Target, a bacterial histidine kinase (possibly a single domain of it): MGRILAVDDEPDMLTLIKMIVEGYSDHQVTTTNNPMEVAELLTKERFDLIITDLKMPGMDGMELLELVKKYENDSLVLMLTAFGSMASAEEAVAKGAFDYISKPFRKEQLLLAIDKAMRWREMALQIKELQGKLEKE

Starting binder, a nanobody of 118 residues: QVQLQESGGGLVQAGGSLRLSCAASGTTFSINILGWYRQAPGKERELVAGIFADGRTNYADSVKSRFTISRDNAKNTVYLQMNSLKPEDTAVYYCAAADEDDVGKFYWGQGTQVTVSS

The predicted pose of the binder on its target:
Amino acid sequence: MGRILAVDDEPDMLTLIKMIVEGYSDHQVTTTNNPMEVAELLTKERFDLIITDLKMPGMDGMELLELVKKYENDSLVLMLTAFGSMASAEEAVAKGAFDYISKPFRKEQLLLAIDKAMRWREMALQIKELQGKLEKE
Amino acid sequence: QVQLQESGGGLVQAGGSLRLSCAASGTTFSINILGWYRQAPGKERELVAGIFADGRTNYADSVKSRFTISRDNAKNTVYLQMNSLKPEDTAVYYCAAADEDDVGKFYWGQGTQVTVSS
Repeated sequence: MGRILAVDDEPDMLTLIKMIVEGYSDHQVTTTNNPMEVAELLTKERFDLIITDLKMPGMDGMELLELVKKYENDSLVLMLTAFGSMASAEEAVAKGAFDYISKPFRKEQLLLAIDKAMRWREMALQIKELQGKLEKE
Repeated sequence: QVQLQESGGGLVQAGGSLRLSCAASGTTFSINILGWYRQAPGKERELVAGIFADGRTNYADSVKSRFTISRDNAKNTVYLQMNSLKPEDTAVYYCAAADEDDVGKFYWGQGTQVTVSS
């Protein structure tokens, strides 16, 4: 079971993401339609994955990516992007986002992207643990 | 264009039952995700129950075992059977529909009031 934060200025997108993910997995989704709240949420909870829209008023997904990196909690970032924003999505991955999904997307695309992110995170944490053991020896 | 209309709300004593219905027009239910949400005064709208095109269901923990969601595609209708009602179930209940193939398209009903008295 993973903890997911979904950030999008469109409340219906958040509602649908939460419904789909919690309906097809044992992951728990927290939502916010205000990207300015993310800093506070990160101090209150640990999230394995953050799903964010790339273009939002106030703070866009690139700024959110930089904020998440500050918290050093190994959260992965998955970007949602409009078709016309593919260059920005590629830039986000180059700067450390795990992946992106182009809108419009299907339920199966969302679930697959989350599954890939959660499996990657589990593997990354295992490598970190092994590296810690080697350093002790 | 999907249009959703709820019915079956009302006033009921604690421990009682109600059955909500939601009729759809403008598209078929066979391809949609369907759900019931509720909103009490001063609170955020929350999921009560969802049913997917493949028949999978999910429920809020607070209503699990007491509420049952079902769908009848021949009648273009989704139902919420609410048993063992509690005062904290008092809310406006909204039917919702979504498109599994274009995530972000979401449709809301107008809502039906459910009031559970002690």

The site combines a helical stretch of the target (Asp12, Met13, Thr15, Leu16, Met19, Ile20, Glu22, Gly23 and Tyr24) with the loop Pro104, Phe105 and Arg106 and the helical Lys107 just beyond. Numbering runs sequentially along each chain and follows no antibody scheme. Every structure here, and every gain, loss or tie, is a computed estimate rather than a measurement.

At the outset the nanobody lays Ile33 of CDR1 and Phe52 of CDR2 over the target's Met19 and Ile20, while its Asp54 and Arg56 meet the target's Tyr24. CDR3 makes backbone hydrogen bonds to the target's Phe105 and Lys107, and the framework contributes Tyr37 and Trp108. Each variant is built on the incumbent, the best design so far, and compared with it.

With glutamate in place of Asp101 and isoleucine in place of Val103, both in CDR3, predicted binding is essentially unchanged. The longer acid forms a salt bridge with the target's Arg106 but stays near the like charge of its Glu108. Isoleucine repeats valine's contacts with the target's Leu16, Ile20, Phe105 and Arg106, including the backbone bond to Phe105. The new bridge brings no net gain in this pairing, and the starting design remains the incumbent.

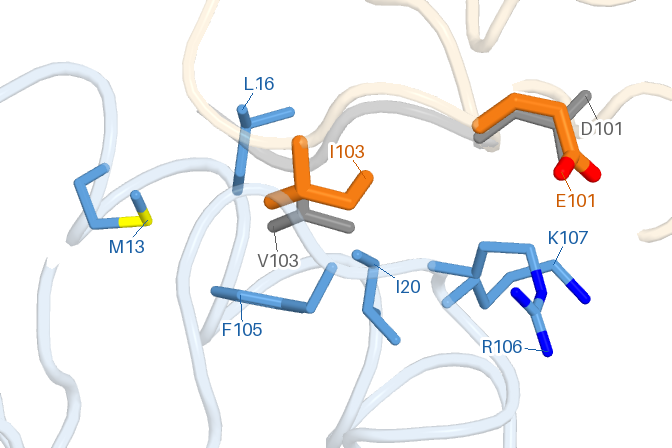
Isoleucine for Val103 and glutamate for Asp101 near the target's Leu16, Ile20, Phe105 and Arg106, with old side chains gray, new ones orange and target residues blue. Here and below, any dashes link polar atoms that lie close in one sampled model; a bond that most other predictions lack is treated as absent in the text.

Tyrosine in place of Val103, together with arginine in place of Phe106, ranks far worse. The binder can no longer be placed reliably. Val103 had occupied a hydrophobic patch, and Phe106 had rested against the target's Asp12, Thr15 and Leu16. A bulky ring in the first spot or a charge in the second could be responsible, and neither swap is kept.

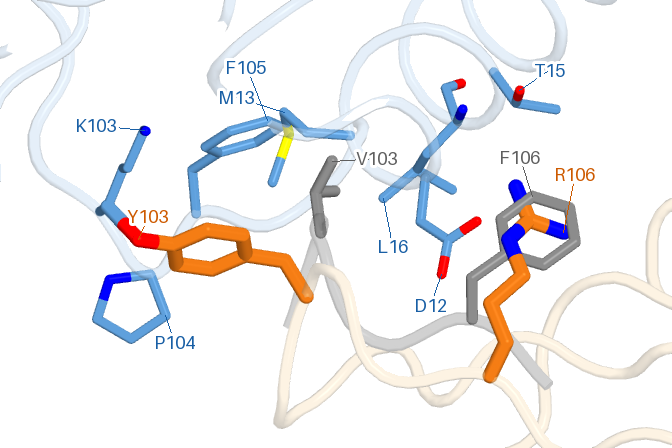
Tyrosine for Val103 and arginine for Phe106, with the target's Asp12, Thr15, Leu16 and Phe105.

A variant with leucine in place of Phe52 and phenylalanine in place of Asp101 is predicted to weaken binding sharply. No convincing complex emerges. The ring at 52 had spanned the target's Met19, Ile20, Gly23 and Tyr24, a surface that leucine may cover poorly, though a large ring at 101 might equally disturb CDR3. Both swaps are dropped.

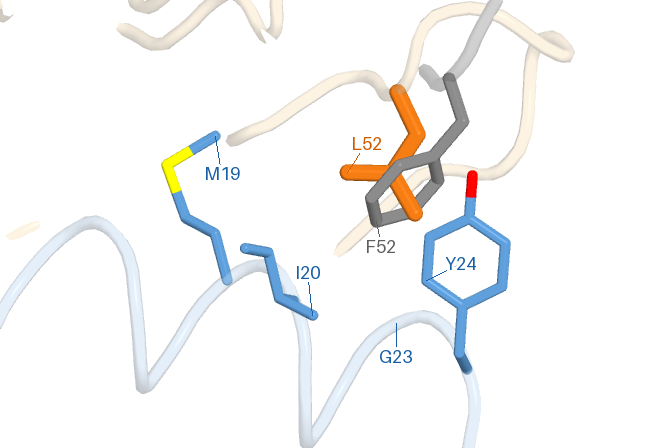
Leucine for Phe52 beside the target's Met19, Ile20, Gly23 and Tyr24.

Glycine in place of Asp101, paired with leucine in place of Phe106, is predicted to boost binding greatly. Glycine only grazes the target's Phe105 and Arg106, but it removes the acid that sat near the target's Glu108. Leucine keeps the ring's contacts with the target's Asp12, Thr15 and Leu16 in a smaller volume. Relief of repulsion, a freer loop and a better fit on the helix are all plausible, and their shares cannot be separated. This variant becomes the incumbent.

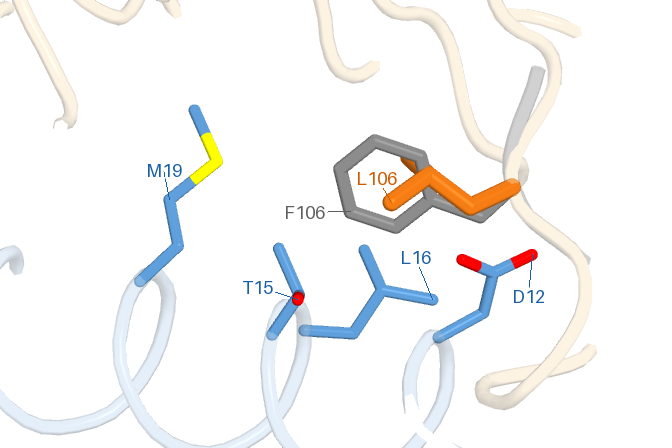
Leucine for Phe106 against the target's Asp12, Thr15 and Leu16.

Glutamate in place of Asp102 ranks about level with the incumbent. Aspartate at this CDR3 position just brushes the target's Pro104 and Phe105, whereas the longer glutamate reaches far enough to lean on Pro104. That extra contact seems to be worth little, and Asp102 stays.

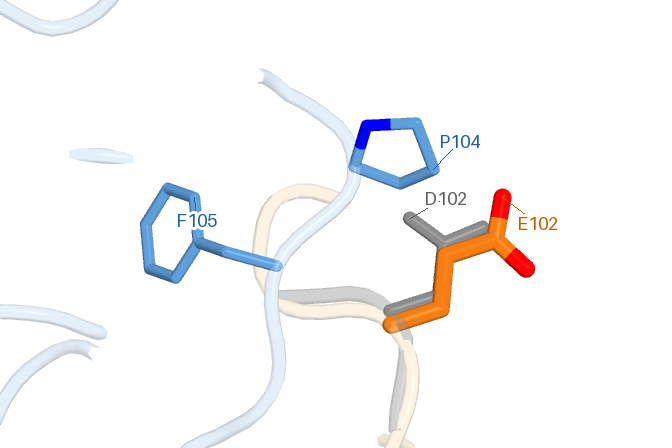
Glutamate for Asp102 near the target's Pro104 and Phe105.

Glutamine in place of Leu34, with phenylalanine in place of Leu106, underperforms badly in silico. The model finds no dependable binding arrangement. Leu34 of CDR1 had hardly reached the target's Met19, so any effect there is probably on the nanobody's own structure. Phenylalanine at 106 was compatible with docking in the starting design, which cautions against blaming the ring alone. The incumbent stands.

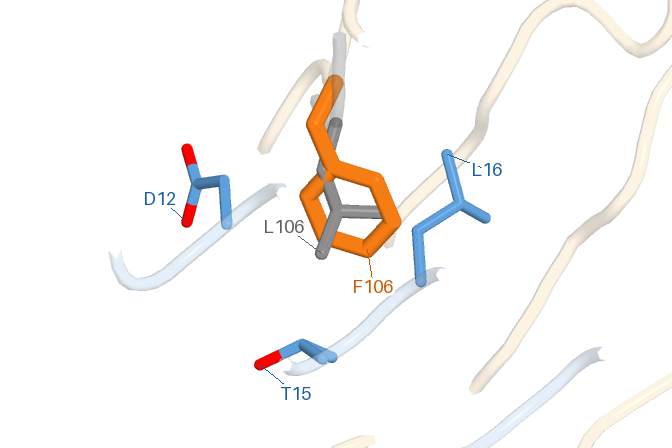
Phenylalanine for Leu106, with the target's Asp12, Thr15 and Leu16.

Asparagine in place of Leu34 and lysine in place of Gly104 together are predicted to strengthen binding. Asparagine remains as marginal to the target's Met19 as leucine was. Glycine had skimmed the target's Asp12, Met13 and Leu16, while lysine settles against its Pro104, probably through the aliphatic part of the side chain.

Neighboring contacts also rearrange. The binder's Glu100 gains a hydrogen bond to the target's Tyr24 as Asp54 loses one, and the binder's Phe52 and Ala98 let go of the target's Ile20 and Leu16, respectively. The gain belongs to the pair of swaps, and both pass into the new incumbent.

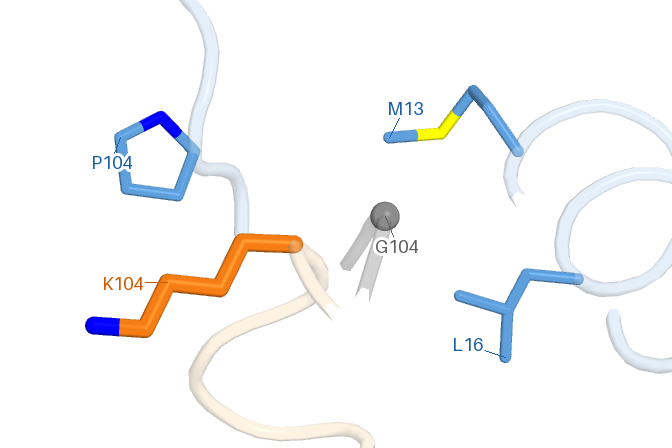
Lysine for Gly104 near the target's Met13, Leu16 and Pro104.

With leucine in place of Asp54, predicted binding is reduced. By now this CDR2 aspartate is only in glancing contact with the target's Tyr24, and leucine makes no lasting contact at all. The binder gains a hydrogen bond from the Ala53 backbone to Tyr24 and contact between Trp108 and the target's Thr15, so the contacts do not explain the loss. Aspartate may help shape the CDR2 turn, and it is retained.

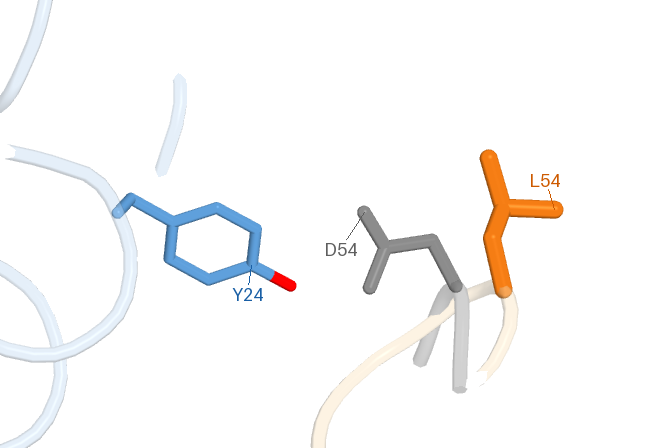
Leucine for Asp54 beside the target's Tyr24.

Proline in place of Ala53, combined with lysine in place of Leu106, is predicted to diminish binding severely. The binder's position becomes uncertain. Ala53 had scarcely met the target's Tyr24, but proline could distort the CDR2 backbone. Lysine puts a charge where leucine covered the target's Thr15 and Leu16. As with arginine earlier, the nearby Asp12 of the target does not rescue the variant, although both basic residues came with a second swap. Neither change is carried forward.

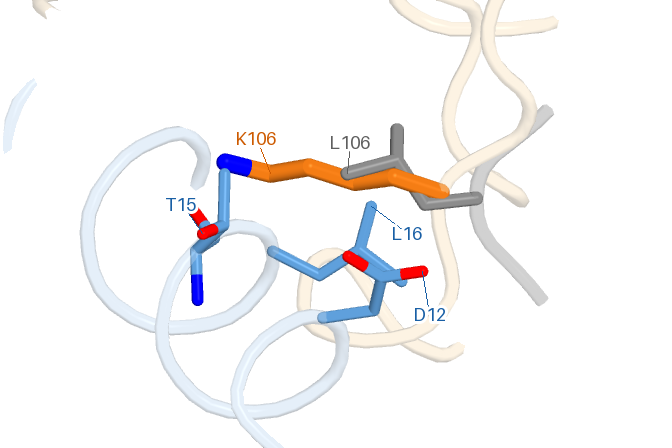
Lysine for Leu106 by the target's Asp12, Thr15 and Leu16, with the variant laid onto the earlier design's pose.

Methionine in place of Ile33 outperforms the incumbent in silico. Both side chains lie against the target's Met19 and Ile20, but methionine is longer and unbranched and may mold to them more closely. Elsewhere the binder's Trp108 gains contact with the target's Thr15, and its Glu100 is no longer close to the like charge of the target's Glu108. This swap comes alone, so the improvement can be assigned to it, and Met33 joins the incumbent.

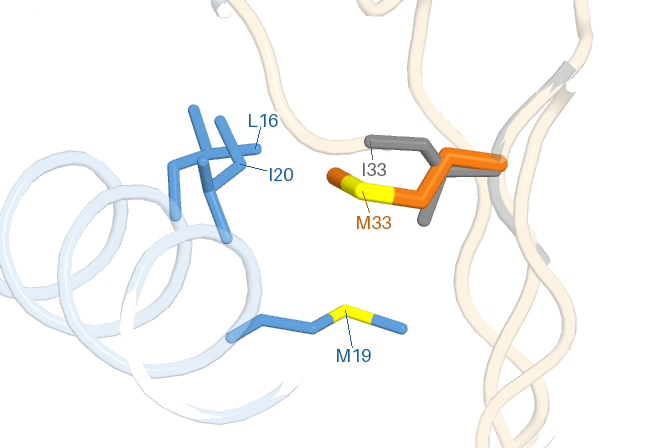
Methionine for Ile33 against the target's Leu16, Met19 and Ile20.

Tyrosine in place of Phe52, along with asparagine in place of Gly101, leaves predicted binding about where it was. Tyrosine preserves the ring's contacts with the target's Met19, Gly23 and Tyr24 and adds a hydrogen bond to the Met19 backbone. Asparagine sits loosely by the target's Phe105, Arg106 and Glu108 without restoring a negative charge. The pair is tolerated but not adopted.

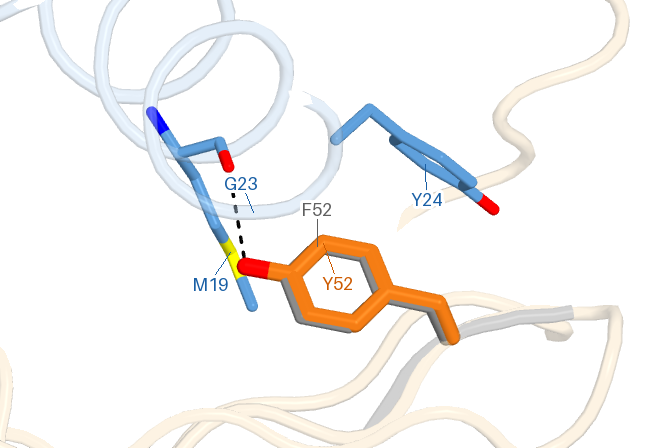
Tyrosine for Phe52, with the target's Met19, Gly23 and Tyr24.

Tyrosine in place of Arg56 ranks much worse. Arginine at this CDR2 position lies against the target's Tyr24, whereas the new ring makes only a faint contact with its Gly23, and the binder shifts on the target. Arginine's reach and flat, charged tip may suit the face of Tyr24 in a way that a stiffer side chain cannot copy. Arg56 stays.

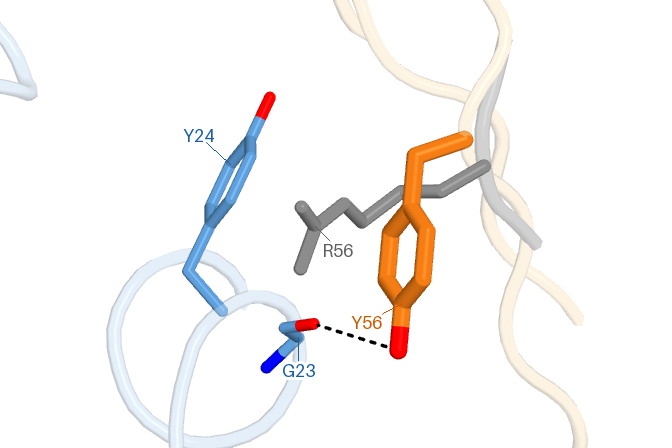
Tyrosine for Arg56 near the target's Gly23 and Tyr24.

With proline in place of Asp102, predicted binding is greatly reduced. Proline sits against the target's Pro104 where aspartate made only light contact, but glutamate did the same to no effect, so contacts do not account for the drop. Proline may force an unfavorable bend just before the binder's Val103, or the lost charge may matter. The swap is discarded.

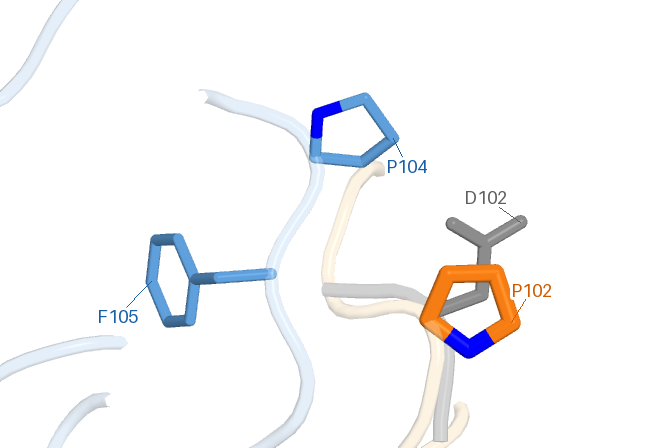
Proline for Asp102 beside the target's Pro104 and Phe105.

Tyrosine in place of Phe52, this time alone, ranks about the same as the incumbent. The hydrogen bond to the backbone of the target's Met19 reappears, and the binder's Tyr37 also gains contact with Met19. The bond may merely repay the cost of taking the hydroxyl out of water. Either ring serves, and phenylalanine remains.

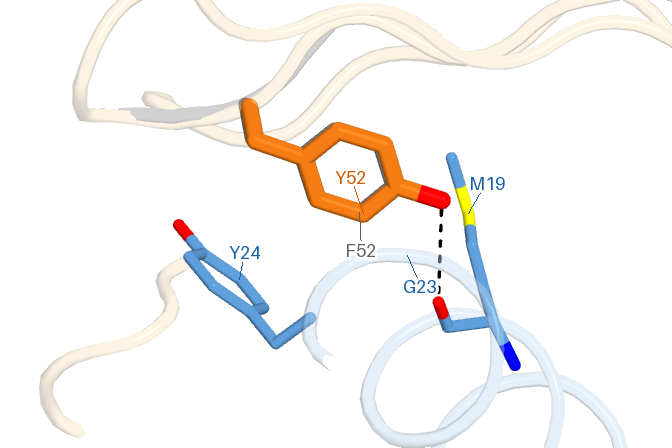
Tyrosine for Phe52 as a single swap, beside the target's Met19, Gly23 and Tyr24.

Serine in place of Arg56 and proline in place of Val103 are together predicted to weaken binding heavily. The nanobody docks differently, with serine hydrogen bonding to the target's Lys116 and proline just reaching its Arg119. The old contacts of both positions disappear. Proline has no backbone amide hydrogen to donate, which may undo the pairing with the target's Phe105, and serine is probably too short to cover its Tyr24. The incumbent is kept.

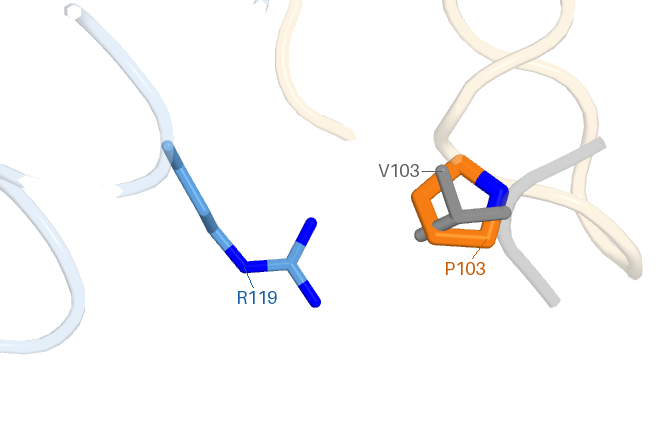
Proline for Val103 near the target's Arg119, with the earlier binder laid onto the variant's pose.

Leucine in place of Met33, with serine in place of Asp54, underperforms in silico. Leucine still meets the target's Met19 and Ile20, and serine is as peripheral to its Tyr24 as aspartate was. The contacts leave the loss unexplained, though it agrees with the earlier single swaps that favored methionine at 33 and aspartate at 54. Neither swap is retained.

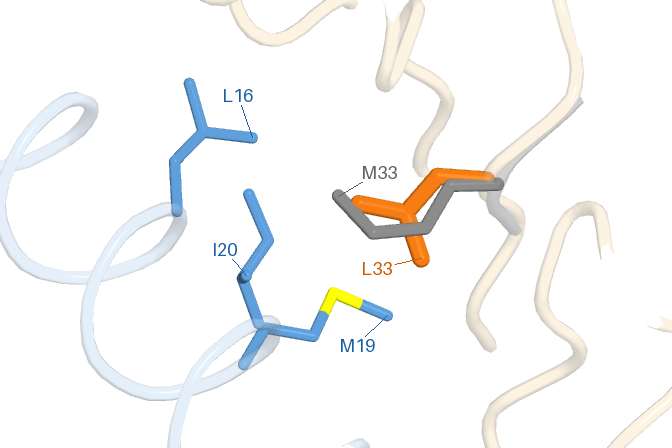
Leucine for Met33, with the target's Leu16, Met19 and Ile20.

Valine in place of Arg56, plus leucine in place of Val103, ranks far below the incumbent. Valine still contacts the target's Tyr24. Leucine keeps the target's Ile20 and the backbone bond to its Phe105, but trades Leu16 for Arg106 and Lys107. The binder's Glu100 loses its hold on Tyr24, while Phe52, Asp54 and Asn58 regain their starting contacts with the target's Ile20, Tyr24 and Gly23, respectively. The Glu100 arrangement may be the more valuable one, but neither swap is isolated, and both are dropped.

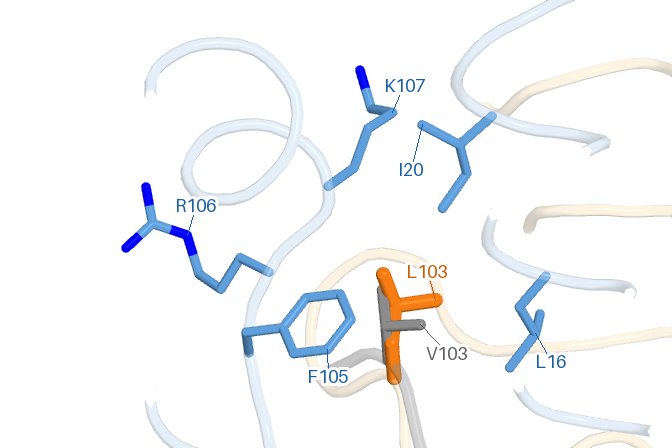
Leucine for Val103 among the target's Leu16, Ile20, Phe105, Arg106 and Lys107.

Lysine in place of Arg56, with proline in place of Glu100, is predicted to diminish binding drastically. No trustworthy docking results. Glu100 had hydrogen bonded to the target's Tyr24 and held its Lys107 through both a salt bridge and a backbone bond. Proline cannot supply that side-chain chemistry, a likely cause of the loss, though lysine also lacks arginine's flat tip. The incumbent is unchanged.

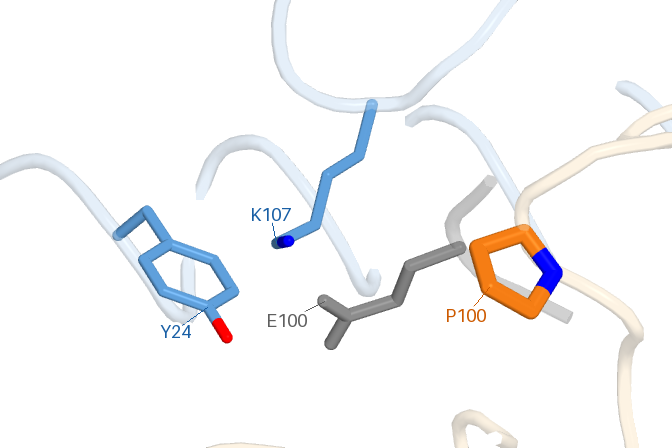
Proline for Glu100 by the target's Tyr24 and Lys107.

The best design overall is the variant that introduced Met33, which also carries Asn34, Gly101, Lys104 and Leu106. It ranks far better than the start, and its interface is predicted with confidence.

Final binder: QVQLQESGGGLVQAGGSLRLSCAASGTTFSINMNGWYRQAPGKERELVAGIFADGRTNYADSVKSRFTISRDNAKNTVYLQMNSLKPEDTAVYYCAAADEGDVKKLYWGQGTQVTVSS

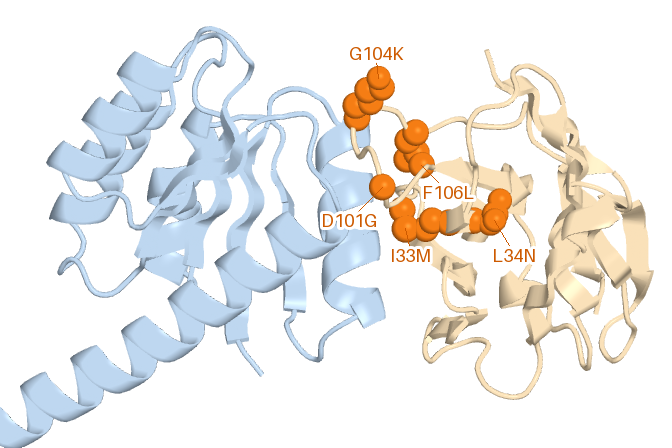
The whole final complex, with the target pale blue, the binder pale orange and side chains that differ from the start as orange spheres.

The predictions favor a binder that covers the target's hydrophobic helix face while pairing its CDR3 backbone with the target's Phe105 and Lys107. On the binder, that means flexible methionine at 33 over Met19 and Ile20, phenylalanine or tyrosine at 52 across Met19, Gly23 and Tyr24, and a compact, beta-branched residue at 103 against Leu16, Ile20 and Phe105. Leucine at 106 covers Thr15 and Leu16, supported by framework Tyr37 on Thr15 and by Trp108, which hydrogen bonds to Asp12.

Around that core, the models favor Arg56 against the target's Tyr24 and Glu100 linking Tyr24 to Lys107. They also favor aspartate at 54, an acid at 102 and a small, uncharged residue at 101. Lysine at 104 rests on the target's Pro104, though its benefit is seen only together with Asn34.

The clearest things to avoid are tyrosine at 56, proline at 102 and, less severely, leucine at 54, each of which reduces predicted binding on its own. Other prolines in CDR2 or CDR3, basic residues at 106 and a large ring at 101 or 103 appear only in poorly ranked pairs, so those warnings are less certain. An added hydrogen bond or salt bridge does not by itself ensure better predicted binding at this site.